Client: What surface does the binder cover on this target, an SRPBCC family protein from Pseudonocardiaceae?

Target sequence: MADGEPLVEVSAVVTTSPEAVWARVLQVLRGAGTGYVTLEVDEVRRAAAIQGGWWYRGEWRVDAVGDGARLTHRVRNVARRGRWAVPLANRLFIGYRQRVEREFAAFVADLPG

Starting minibinder: SEEEKKLIIKIFEEMFEELERDEFGIYDMLPYFEKLKDPNFKGLDPETKERFIKRFEKILEKVEKNQ

Co-folded model of the target and the binder:
Amino acid sequence: MADGEPLVEVSAVVTTSPEAVWARVLQVLRGAGTGYVTLEVDEVRRAAAIQGGWWYRGEWRVDAVGDGARLTHRVRNVARRGRWAVPLANRLFIGYRQRVEREFAAFVADLPG
Amino acid sequence: SEEEKKLIIKIFEEMFEELERDEFGIYDMLPYFEKLKDPNFKGLDPETKERFIKRFEKILEKVEKNQ
């Protein structure tokens, strides 16, 4: 119902195959390695999410584009408690969007091919 | 503004109390901890930064012991 308002959305079209991009996404998400997150994986749709215990939900999706792929990353506020505090906290740390954009660009730059 | 800063401080204190009871939301708070430790970050006064850093560190120690 409330899927229409990510805090940040970034996307890139790459020449790396969808299979290779997807494998890299899973490698990174599985490497997040803590008992305080939930990892969701849909192999058929090549969609994954990592969700913390408070507000953070990071989503990844890989779509085929020709022989390459479109990689999309969305960050959502899913808080049930203190939901209104998240935008204020993120504003306090000026550059949160730029942080996500920078990290996404680095991920894309490290893709094989 | 100073009023927004005071409100954020109060909210974070409440969130720290929750994290001290239950570490479930620790992952969501890590980017704020990293920013608090950034010497170039000037969004909070030094006393408040130190207080929050110490609280984060105590919770992280608890998380490591539970693993």

Consultant: It covers aromatic-rich loops and a neighboring hydrophobic helix, with arginines at the edges. Every structure and binding outcome here is a computational prediction, not a measurement. Each trial is compared with the reference, the best design so far.

Client: What do E23P, F24K and Y32A do to the binder?

Consultant: Originally E23 contacts target Y36, F24 hydrogen-bonds backbone to backbone with target G53, and Y32 hydrogen-bonds to target W55 and N90. The swaps are expected to enhance affinity and enter the reference. P23 and A32 barely reach the target, while K24 keeps the backbone bond and meets Y36. Binder I11 trades target A85 for A89 and F93, so improved hydrophobic seating may contribute, though no single swap can be credited.

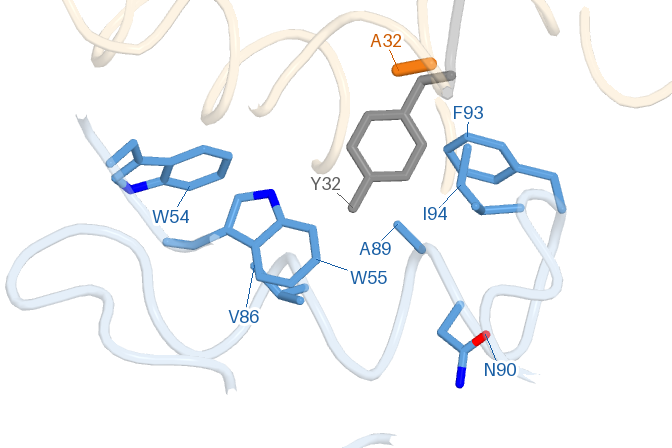
Y32A near target W55, N90 and I94, with the old side chain gray, the new one orange and target residues blue. Throughout, dashed lines are the polar contacts of just the one model drawn; the text follows the consensus of the predictions, so the two can differ.

Client: What about L7Y with K10R?

Consultant: L7 rests on target L92, and K10 grazes target W84. This pair is expected to reduce affinity, so the reference stands. Both replacements keep those contacts, but binder I8 loses L92, suggesting disturbed packing nearby.

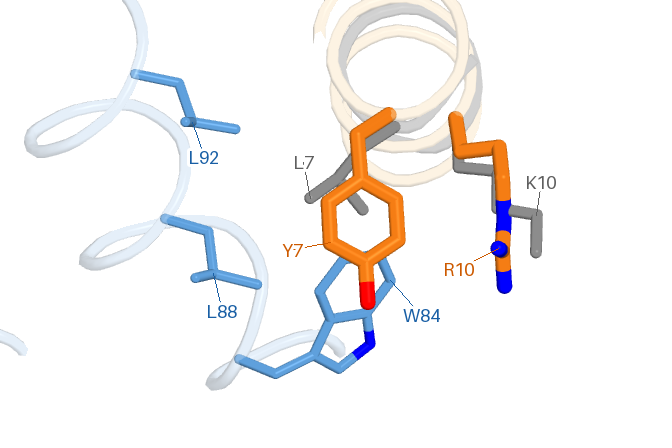
L7Y and K10R beside target W84, L88 and L92.

Client: And E4K?

Consultant: E4 only brushes target L92. Lysine is expected to enhance affinity and is carried forward. It touches L92 just as lightly, so the contacts do not explain the gain; the charge reversal may act at longer range.

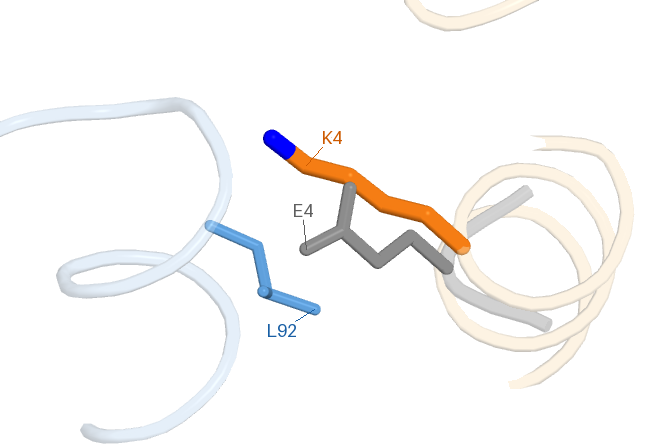
E4K beside target L92.

Client: How do K4M, I8W and G25Y fare?

Consultant: K4 skims target L92, I8 sits against L92 and F93, and G25 grazes target G53 and W54. The trio is expected to reduce affinity greatly and is dropped. No reliable pose emerges. Crowding by the new rings is plausible, but unresolved.

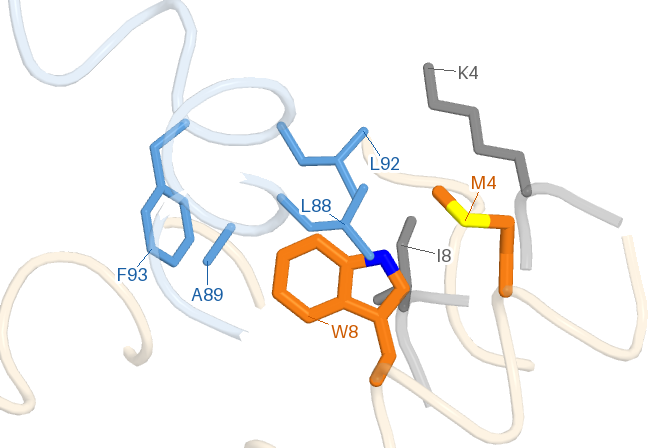
I8W and K4M near target L88, L92 and F93.

Client: What happens with E14Q and K24A?

Consultant: E14 lies against target G82, W84 and A85, and K24 against target Y36. Affinity is expected to stay about the same, and the reference holds. Q14 keeps those neighbors, while A24 bonds to the target's G53 backbone. Neither charge appears essential.

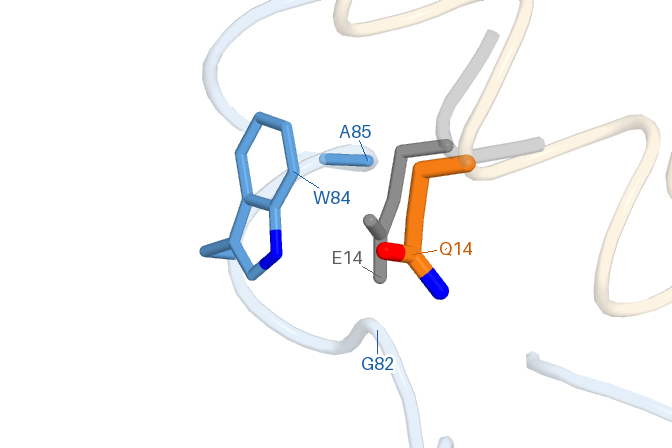
E14Q beside target G82, W84 and A85.

Client: And I11R, Y27H and D28E?

Consultant: I11 nestles among target W84, L88, A89 and F93. Y27 touches target Y36 and V37, and D28 hydrogen-bonds to the target backbone from G53 through Y56. These swaps are expected to reduce affinity sharply and are discarded. The pose shifts: E28 retains the loop bonds, but R11 keeps only L88 and H27 only Y36. Putting charge into a hydrophobic patch is one likely cost.

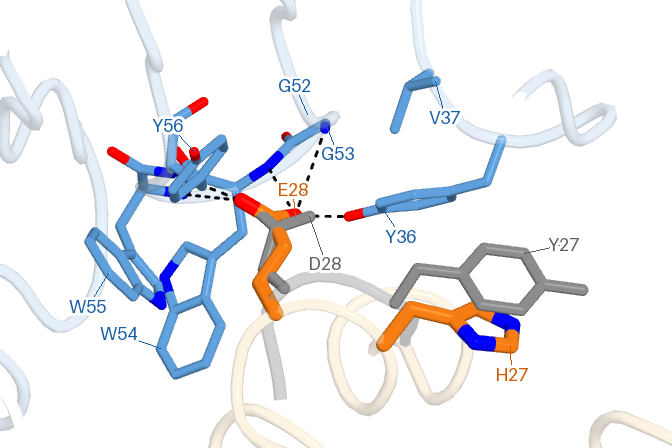
D28E and Y27H near target Y36, V37 and G52 through Y56.

Client: What about K4G, E18D and K24A?

Consultant: K4 brushes target L92, K24 meets target Y36, and E18 touches target W54 and forms a salt bridge with R81. The combination is expected to reduce affinity greatly, so it is set aside. A24 contacts Y36 and G53, but G4 and D18 find no steady partner. Aspartate may be too short for the bridge, and glycine may loosen the first helix.

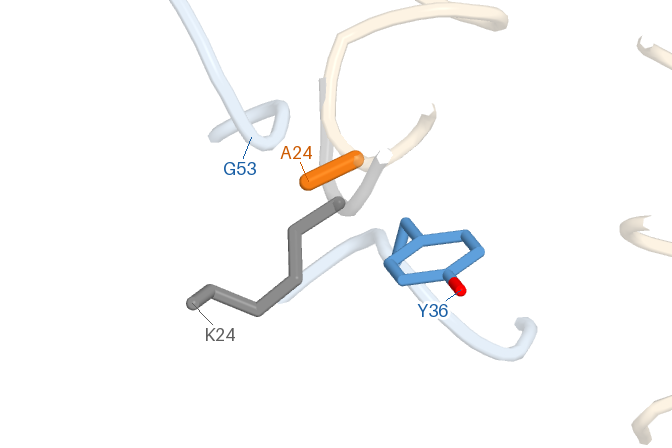
K24A beside target Y36 and G53.

Client: How about R21E, D28W and F41Y?

Consultant: R21 lies near the like-charged target R81, D28 grips the target loop around G53, and F41 touches target F93. Together the swaps are expected to reduce affinity severely, and none is kept. The binder's placement becomes uncertain. Tryptophan probably cannot replace aspartate's hydrogen bonds, though its effect is not isolated.

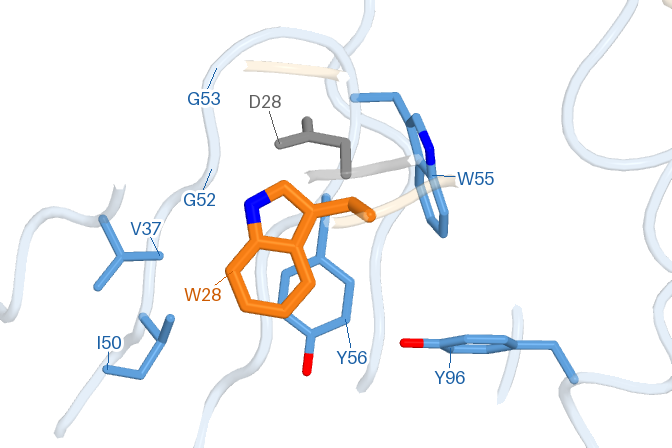
D28W among target G52, G53, W55 and Y56.

Client: What do I8R, I26Y and V63A do?

Consultant: I8 contacts target L92 and F93, while I26 grazes target Y36 and V63 rests on it. This trial is expected to reduce affinity, leaving the reference unchanged. R8 keeps F93 and bonds to the L92 backbone, and Y26 and A63 both meet Y36. These contacts offer no clear explanation.

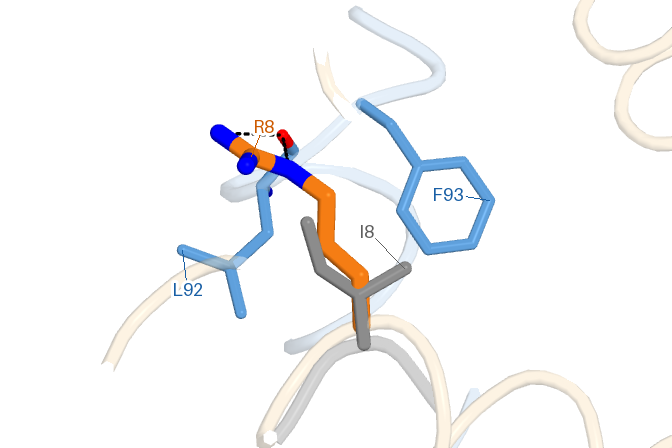
I8R beside target L92 and F93.

Client: And E14V alone?

Consultant: E14 touches target G82, W84 and A85. Valine is expected to leave affinity essentially unchanged, so glutamate stays. V14 retains W84 and A85, again suggesting that this position needs no charge.

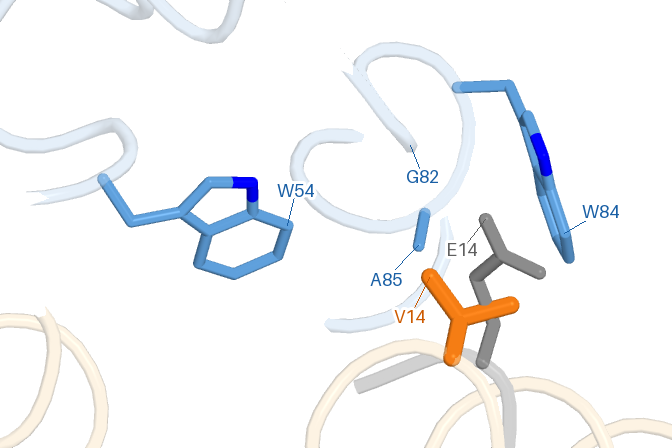
E14V near target G82, W84 and A85.

Client: What about G25L, M29Y and V63Q?

Consultant: G25 skims target G53 and W54, M29 leans on W54, and V63 on target Y36. The set is expected to reduce affinity greatly and is rejected. Without a dependable pose, crowding around W54 is only a possible reason.

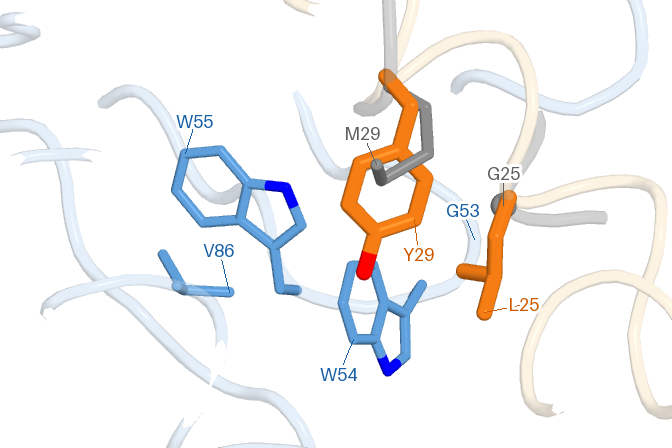
M29Y and G25L laid onto the earlier design's pose, near target G53, W54 and W55.

Client: And G25S by itself?

Consultant: G25 has just that light contact with target G53 and W54. Little change in affinity is expected, and the reference remains. Serine touches both just as faintly, so a small side chain seems to fit.

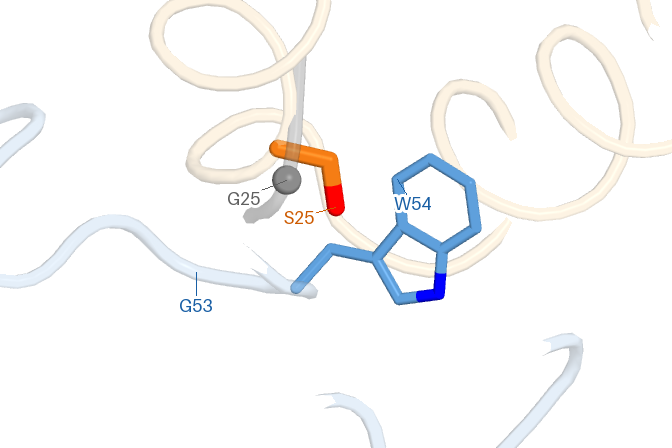
G25S beside target G53 and W54.

Client: How do D28L, K35S and V63L fare?

Consultant: D28 bonds to the target loop, K35 to the backbone of target F93, and V63 touches target Y36. These swaps are expected to reduce affinity sharply and are not adopted. No trustworthy pose results. Leucine's side chain cannot accept the loop's hydrogen bonds, and serine may fall short of F93.

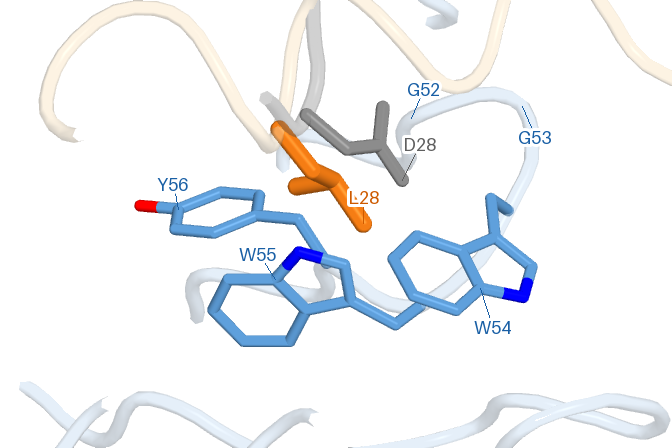
D28L laid onto the earlier design's pose, beside target G52 through Y56.

Client: What happens with F12A, E18W and A32T?

Consultant: F12 rests against target F93, E18 pairs with target R81, and A32 grazes target I94. The trial is expected to reduce affinity greatly, so the reference holds. T32 meets I94 and W18 touches R81 without a salt bridge, while A12 and binder I11 lose F93. Lost packing and charge pairing may both matter.

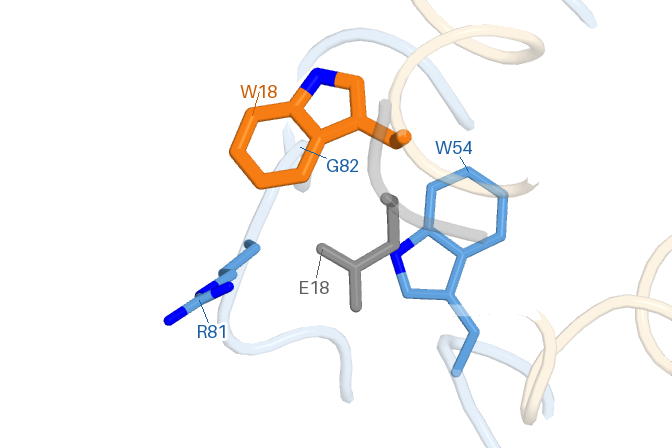
E18W near target W54, R81 and G82.

Client: And G25A with Y27P?

Consultant: G25 brushes target G53 and W54, and Y27 lies against target Y36 and V37. The pair is expected to enhance affinity and joins the reference. Those contacts persist, and binder K24 regains its backbone bond to G53. Both swaps restrict backbone motion, which may preorganize the start of the second helix, but their contributions cannot be separated.

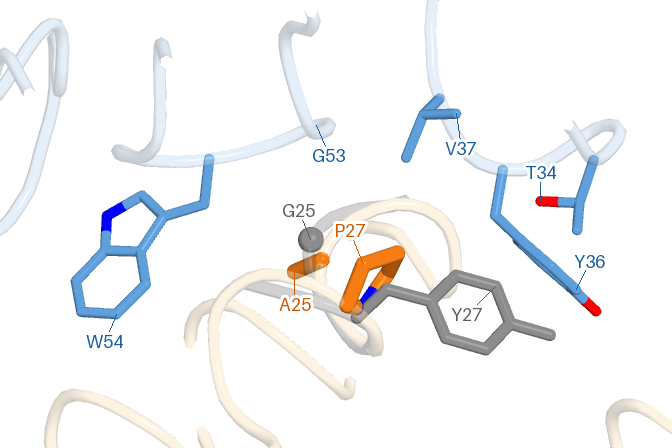
Y27P and G25A near target Y36, V37, G53 and W54.

Client: What about E14F and A25K?

Consultant: E14 contacts target G82, W84 and A85, and A25 skims target G53 and W54. This pair is expected to reduce affinity and is left out. F14 and K25 both reach W54, K25 approaches the positive target R81, and binder E18 loses its packing against both. Crowding and charge repulsion are plausible causes.

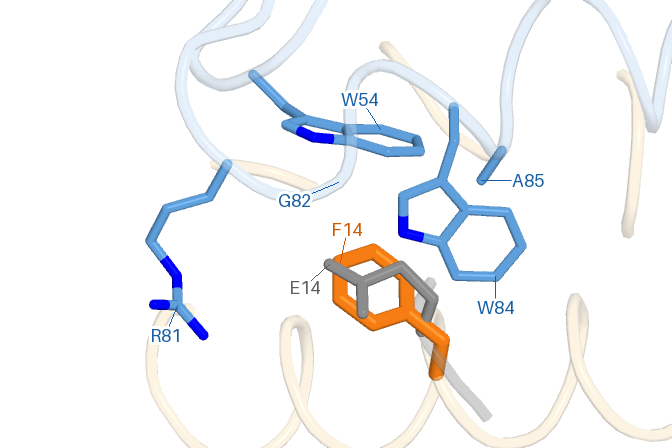
E14F near target W54, R81, G82 and W84.

Client: Which design is best overall?

Consultant: The one carrying E4K, E23P, F24K, G25A, Y27P and Y32A, a combination expected to enhance affinity greatly over the start, with a confidently modelled interface.

Final sequence: SEEKKKLIIKIFEEMFEELERDPKAIPDMLPAFEKLKDPNFKGLDPETKERFIKRFEKILEKVEKNQ

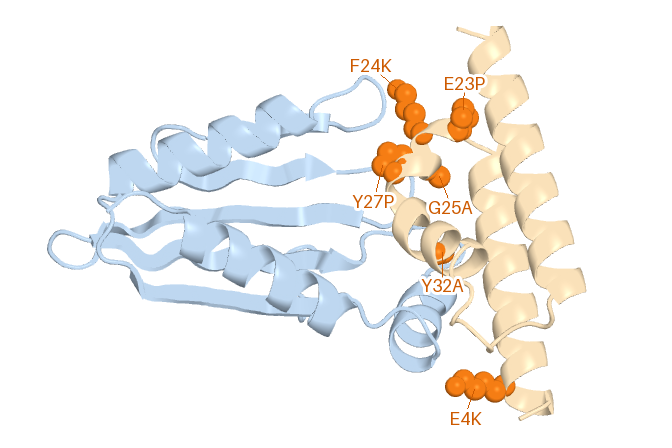
The whole final complex, target pale blue and binder pale orange, with side chains that differ from the start as orange spheres.

Client: What does this target want from a binder?

Consultant: The predictions favor hydrophobic binder residues L7, I8, I11, F12 and F41 over the target patch from W84 to F93, with M15 and M29 on target W54 and V63 on target Y36. They favor aspartate at binder position 28 for the loop backbone, glutamates at 18 and 34 for target R81 and R99, and K35 for the F93 backbone. Lysine is preferred to glutamate at 4, and alanine at 25 does well alongside proline at 27, while 14 tolerates glutamine or valine.

They disfavor designs with arginine at 8 or 11, bulky side chains at 25, or replacements for E18 or D28. Those warnings come from combined swaps, so each remains an inference.